The target is UDP-3-O-(3-hydroxymyristoyl) glucosamine N-acyltransferase from Prochlorococcus marinus.

Target sequence: MPQKGGVKIMSFVEIGTNCCIDRPAVGFTFIDEGTKLDNLIQIGHGVKIGKNCVFAAQVGIAGGANIGDGVIFAGQVGVNNRVKVGNNVIASSKCGIHCDIEDGKVISGFPAMENKSWLRSSSIFKKLPELAKKLRQLDKQ

Starting nanobody, numbered sequentially along the chain: QVQLQESGGGLVQPGGSLRLSCAASGSLSDIPAQGWYRQPPGKQREWVATINLGDDINYADSVKGRFAISRDNAKNTVYLQMNDLKPEDTAVYYCNALTTYDISWGQGTQVTVSS

The two are predicted to dock like this:
Amino acid sequence: MPQKGGVKIMSFVEIGTNCCIDRPAVGFTFIDEGTKLDNLIQIGHGVKIGKNCVFAAQVGIAGGANIGDGVIFAGQVGVNNRVKVGNNVIASSKCGIHCDIEDGKVISGFPAMENKSWLRSSSIFKKLPELAKKLRQLDKQ
Amino acid sequence: QVQLQESGGGLVQPGGSLRLSCAASGSLSDIPAQGWYRQPPGKQREWVATINLGDDINYADSVKGRFAISRDNAKNTVYLQMNDLKPEDTAVYYCNALTTYDISWGQGTQVTVSS
Repeated sequence: MPQKGGVKIMSFVEIGTNCCIDRPAVGFTFIDEGTKLDNLIQIGHGVKIGKNCVFAAQVGIAGGANIGDGVIFAGQVGVNNRVKVGNNVIASSKCGIHCDIEDGKVISGFPAMENKSWLRSSSIFKKLPELAKKLRQLDKQ
Repeated sequence: QVQLQESGGGLVQPGGSLRLSCAASGSLSDIPAQGWYRQPPGKQREWVATINLGDDINYADSVKGRFAISRDNAKNTVYLQMNDLKPEDTAVYYCNALTTYDISWGQGTQVTVSS
């Protein structure tokens, strides 16, 4: 009965070209019935993907993530390791999912903006924890 | 790209019915999934129903048995038949389509269920 890990792909799954599905050291990487993967998708070791999902090209799912049923990921969506994505979540292209997402959510996380605005925003981005601390101190005055 | 236009919304009494339409135009090849979502007043947009290429259909628990999604490929239109409408179904209803890399959304149609 013990196995060195494997991959289980259920009925009616479609997998595009150049997809990679990693087996874990123990247990299974699992893709449930009816899920459809486009091309160039990475499925990390021990990932669980529910039924009737649709992933567009170049989606990447890090190891141990758990994806519910009916999930729709647009192109180049990424999911961090061990994250739980609820049922029927829809994520727009290039969304970076770093925390658990509740069922039924519509999420985004990578809008383009004018280049000079981006450069200004990115220079401040590193200071957000410091700024947040200062703002909390002002709210207490 | 794909452009989506919803229609068929309106005011209806509890227990009534409406049929929403989502007409698609533009670059229509390779639409692997389409669906209906809704945004109730003061709440976030939530999933209602989805239909994919294999005609696999899924519904939110709150509408299962009352709503029916269908597709007419000749007209490039997806429908949402809404029966036994309740006040909690009041929302702006949006259709969407997953295209090559992106999700296209319609502008929405208002459904109001009120006495």

All structures and binding effects here are predictions from computer models, not measurements.

The first mutant changed N to L at position 52, in the nanobody's CDR2, and was favored by the calculation. The original asparagine had only grazed the target's V54. Leucine also made light contact there, and reached the target's own N52 as well. The contacts changed little, but a nonpolar side chain is plausibly a better neighbor for valine than an amide, which prefers water or a hydrogen-bonding partner. This became the best design so far.

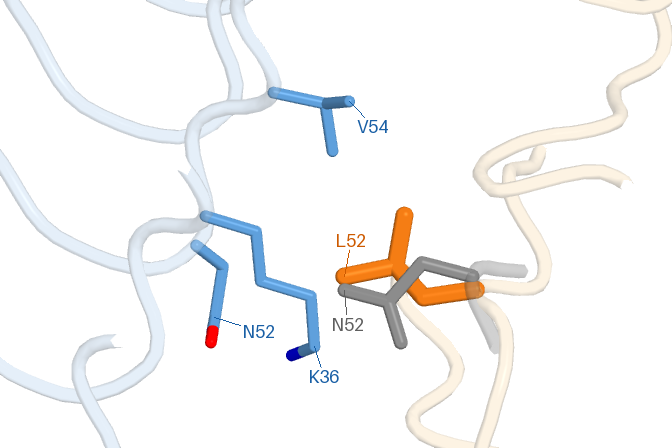
N to L at binder position 52 near target K36, N52 and V54, with the old side chain in gray, the new one in orange and target residues in blue. Only one of the repeated predictions is pictured each time, with dashes for its possible hydrogen bonds; the text goes by what most predictions agree on, which may be fewer bonds.

The next mutant combined L to Y at position 53 in CDR2 with L to E at position 98 in CDR3. It was expected to be a much weaker binder than the best design so far, and the model could not place it reliably on the target. The binder's L53 had only brushed target K36, whereas L98 had sat against a hydrophobic patch formed by target V54, I72 and A74. Burying a charge there would be costly, which makes glutamate the likelier culprit, although the tyrosine may have contributed. Both leucines stayed.

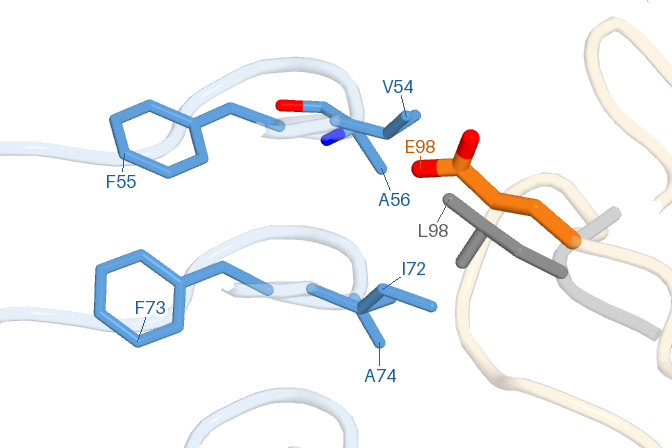
L to E at binder position 98, with target V54, F55, A56, I72, F73 and A74.

Changing D to S at position 30, in CDR1, left predicted binding essentially unchanged. Neither side chain made a lasting contact with the target, so removing the negative charge apparently had little to affect. The mutation was not kept.

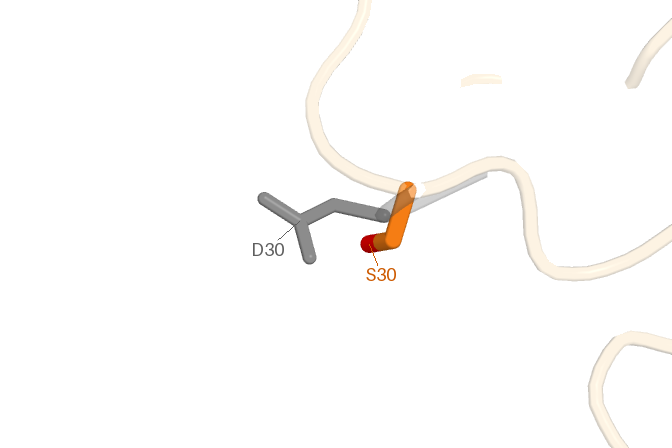
D to S at binder position 30, with no target residue near enough to be drawn.

The calculation disfavored I to M at position 103, in CDR3. Isoleucine had rested on target A74 and I90, and methionine rested on the same residues, so the contacts alone do not explain the loss. One possibility is that the compact, branched isoleucine fits this surface with less loss of freedom than a long, flexible methionine. Isoleucine was retained.

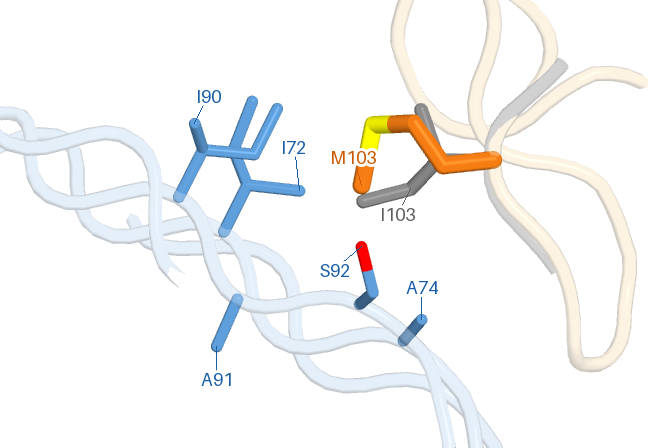
I to M at binder position 103, among target I72, A74, I90, A91 and S92.

A double mutant in CDR3, L to V at position 98 and T to S at position 100, was strongly disfavored by the calculation. No dependable bound arrangement emerged. Each mutation removed a single carbon, but the binder's T100 had been only loosely in touch with target D38 and A56, while L98 had been seated on V54, I72 and A74. Valine may be too short to cover that patch, though its effect cannot be separated from the serine's. Neither mutation was carried forward.

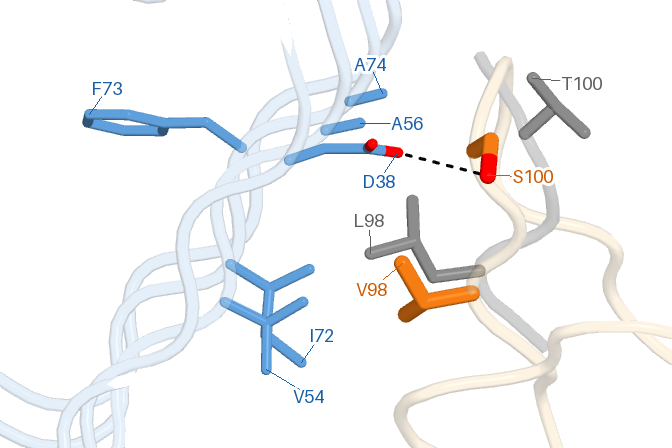
L to V at binder position 98 and T to S at position 100, with target D38, V54, A56, I72, F73 and A74.

With Y to H at position 101, also in CDR3, the nanobody was expected to bind about as well as before. Tyrosine had lain against target A57, G75 and Q76 and formed a hydrogen bond with Q58. The smaller histidine ring gave up Q58 and Q76, but kept its contacts with A57 and G75, including a backbone-to-backbone hydrogen bond with G75. The tyrosine's extra reach therefore seemed to add little. With nothing gained, it stayed in place.

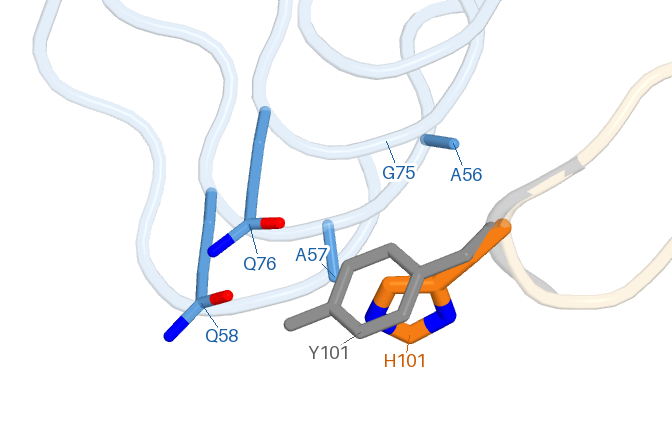
Y to H at binder position 101, beside target A56, A57, Q58, G75 and Q76.

Next door, D to Y at position 102 gave what was expected to be a weaker binder. Aspartate had made a hydrogen bond with target S93, while tyrosine merely leaned against that residue. A small carboxylate is a good acceptor for a serine hydroxyl, and the bulk of an aromatic ring apparently did not make up for losing that pairing. The design kept its aspartate.

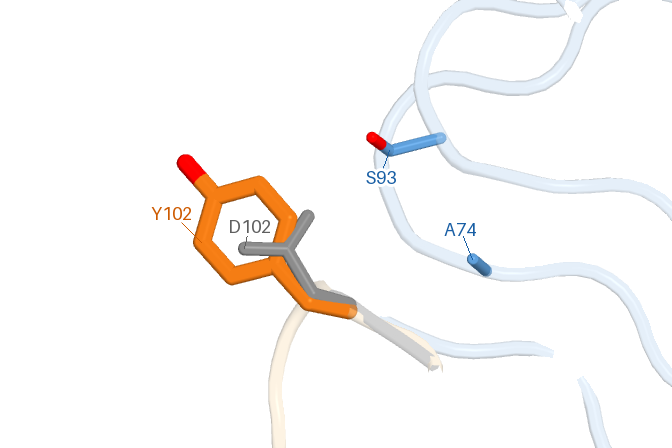
D to Y at binder position 102, near target A74 and S93.

Two CDR2 mutations came together, D to V at position 56 and N to M at position 58, and the calculation favored the pair. Both original residues had been at the fringe of target N52. Valine remained there, while methionine settled against N52 and extended to G70. A glycine leaves the backbone exposed, offering a surface that a long nonpolar side chain can cover. That added packing could explain the gain, but so might the removal of the aspartate's charge. The best design so far now carried V56 and M58 alongside L52.

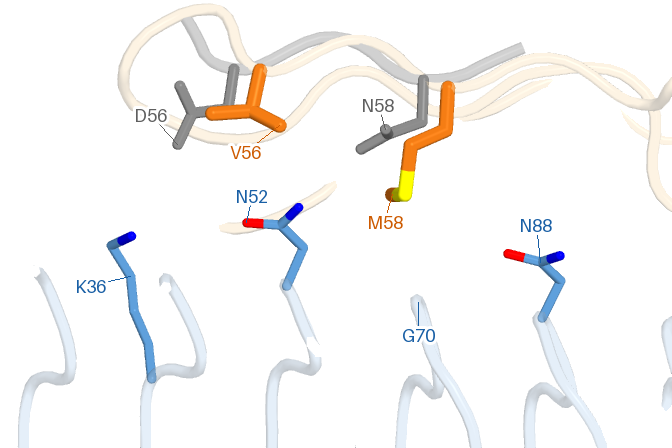
D to V at binder position 56 and N to M at position 58, with target K36, N52, G70 and N88.

Pairing L to I at position 98 with I to T at position 103 produced a mutant expected to be a far weaker binder. The model found no convincing way to seat it. The original side chains had covered adjoining hydrophobic ground, binder L98 on target V54, I72 and A74, and binder I103 on A74 and I90. Isoleucine is the same size as leucine but branches closer to the backbone, and threonine is smaller and more polar than the isoleucine it replaced. Either could have spoiled the fit, and both were dropped.

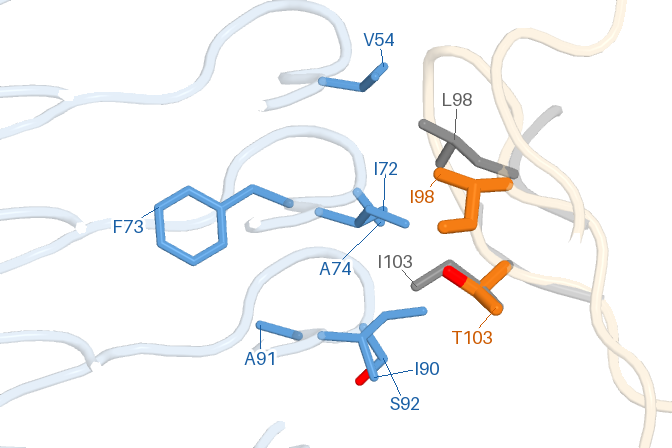
L to I at binder position 98 and I to T at position 103, laid onto the earlier design's pose, with target V54, I72, F73, A74, I90, A91 and S92.

The mutant with T to R at position 100 was expected to be a stronger binder. Threonine had only skimmed target D38, A56 and A57, whereas the long, positively charged arginine formed a salt bridge with D38. This came with losses nearby, as the binder's Y101 gave up its hydrogen bond to target Q58 and its packing against G75 and Q76. The new charge pairing presumably outweighed them, consistent with the earlier sign that the tyrosine's reach mattered little. R100 joined the best design so far.

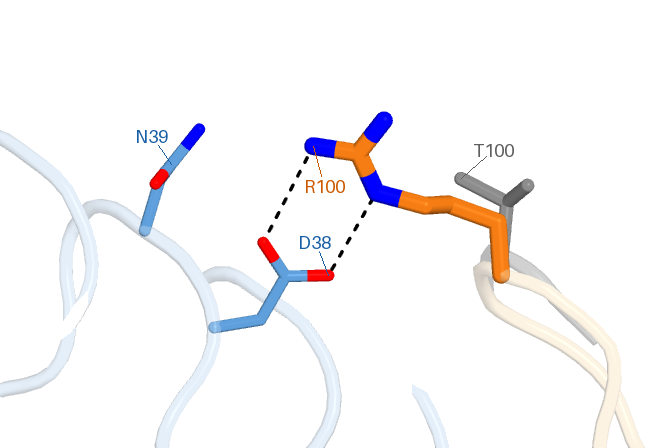
T to R at binder position 100, with target D38 and N39.

T to G at position 50 in CDR2, together with Y to F at position 101, was disfavored by the calculation. Threonine had made slight contact with target I72, and glycine had no lasting contact at all. Phenylalanine kept the tyrosine's contact with A57 and backbone hydrogen bond with G75, and added packing against G75, Q76 and S93. More contact did not translate into a better prediction. Glycine may have loosened the binder's local structure or left a gap, but neither mutation was tested alone, and neither was kept.

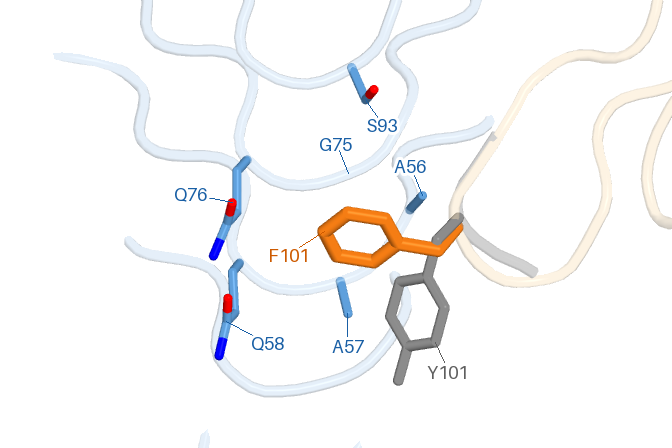
Y to F at binder position 101, with target A56, A57, Q58, G75, Q76 and S93.

Another mutant combined L to N at position 52, restoring the starting residue, with R to Q at position 100. The calculation disfavored it heavily. Leucine had by now been nestled against target N52 and V54, which asparagine touched only lightly. Neutral glutamine lost the salt bridge with D38 and just brushed A56, A57 and G75, and the binder's D102 also lost its hydrogen bond to target S93. The result agreed with the separate gains from L52 and R100, without showing which loss mattered more. Both were retained.

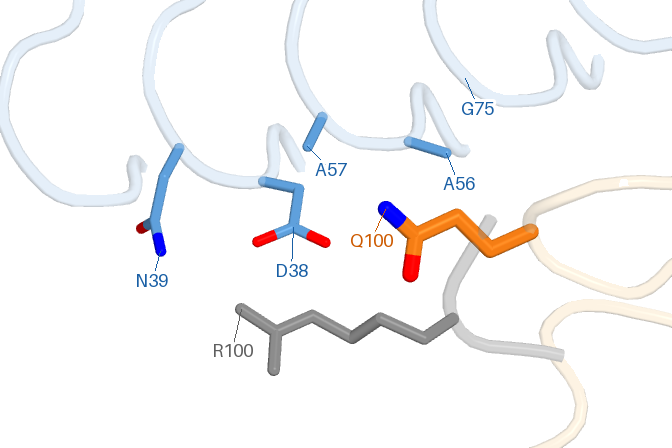
R to Q at binder position 100, near target D38, N39, A56, A57 and G75.

The calculation was indifferent to V to T at position 56. Valine had been resting on target N52, and the similarly shaped but more polar threonine made lighter contact. The binder's P32, in CDR1, also lost its packing against target V54. Position 56 thus did not seem to need a strictly hydrophobic side chain, but valine stayed.

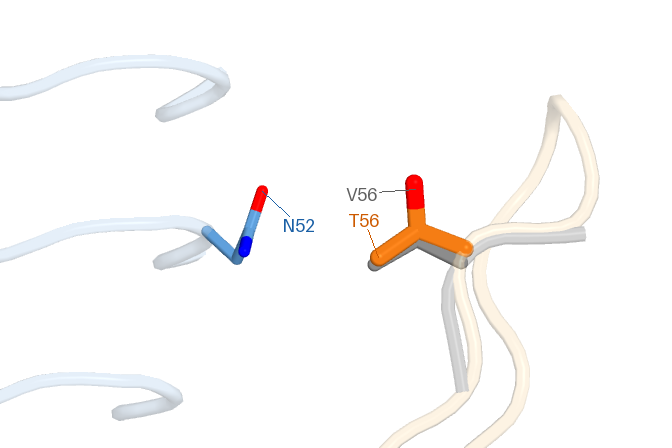
V to T at binder position 56, beside target N52.

I to M at position 103 was tried again, now with V56, M58 and R100 present, and was once more expected to be a weaker binder. Methionine still met target A74 and I90, as isoleucine had, but this time the binder's Y101 lost its backbone hydrogen bond with target G75. The different shape may have nudged CDR3 out of place, although that loss was not seen in the earlier attempt. Isoleucine remained.

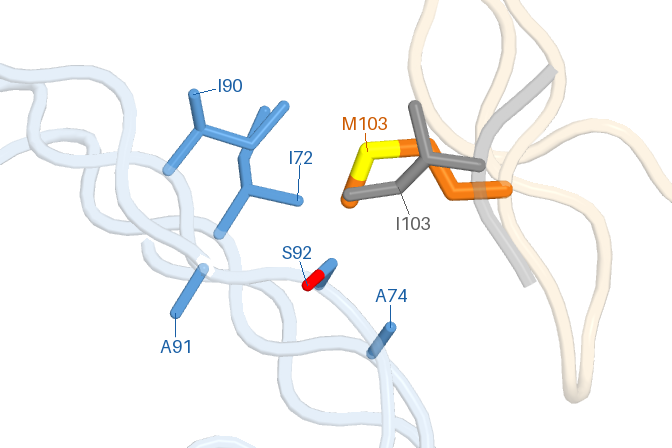
I to M at binder position 103, with target I72, A74, I90, A91 and S92.

Combining L to I at position 28 in CDR1 with L to S at position 53 made no appreciable difference to predicted binding. Position 28 had no persistent target contact with either residue. At position 53, serine replaced a glancing contact with target K36 by a hydrogen bond to it. Such a bond may be worth little when water can satisfy the lysine just as well. The pair was not adopted.

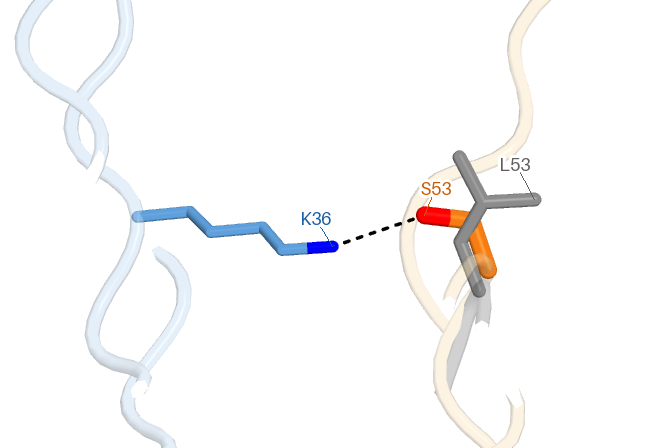
L to S at binder position 53, next to target K36.

Y to D at position 101 was neither favored nor disfavored by the calculation. Aspartate kept the backbone hydrogen bond with target G75 and traded the tyrosine's packing on A57 for a hydrogen bond to that residue's backbone. It also brought a negative charge close to target D38, and the binder's R100 lost its salt bridge there. The gains and losses may have canceled, though the contacts do not clearly explain why the cost was not greater. Tyrosine was kept.

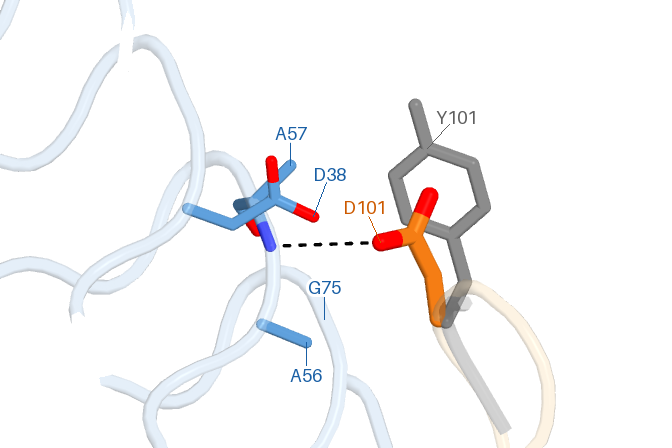
Y to D at binder position 101, with target D38, A56, A57 and G75.

The best design overall carried N to L at position 52, D to V at position 56, N to M at position 58 and T to R at position 100. It was expected to be a much stronger binder than the starting nanobody, with moderate confidence in the modeled interface.

Final sequence: QVQLQESGGGLVQPGGSLRLSCAASGSLSDIPAQGWYRQPPGKQREWVATILLGDVIMYADSVKGRFAISRDNAKNTVYLQMNDLKPEDTAVYYCNALTRYDISWGQGTQVTVSS

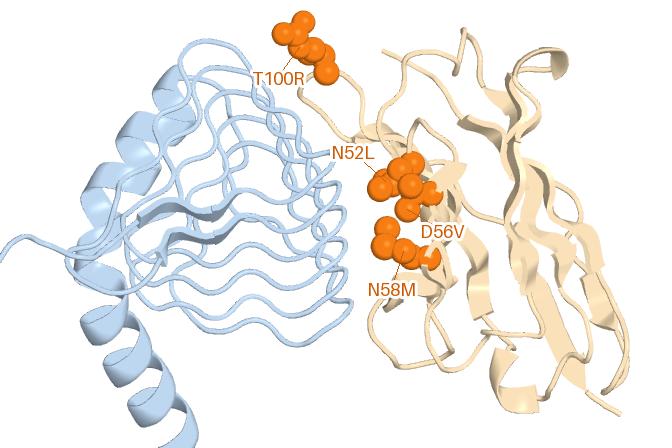
The whole final complex, with the target in pale blue, the binder in pale orange and the side chains that differ from the start as orange spheres.

For this target, the predictions favor well-fitted hydrophobic cover over V54, I72, A74 and I90, supplied by the binder's L98 and I103. Methionine at 103 is best avoided. Every mutant that altered L98 fared much worse, though each also carried a second mutation. The binder's P32 and framework residues Y37, Q44, R45, W47 and W105 extend the modeled interface, the framework ones reaching target N88, I90, G104, K105 and V106, but none was varied.

Around that core, the predictions favor leucine at binder position 52 against target N52 and V54, and the V56 and M58 pair along N52 and G70, with threonine tolerated at 56. At the polar edge, they favor arginine at 100 facing target D38, and aspartate rather than a bulky tyrosine at 102 facing S93. Position 101 accepted quite different side chains, each keeping the backbone hydrogen bond to target G75. Changes to the non-contacting CDR1 positions offered no predicted gain, and an extra contact or hydrogen bond was not in itself enough to earn one.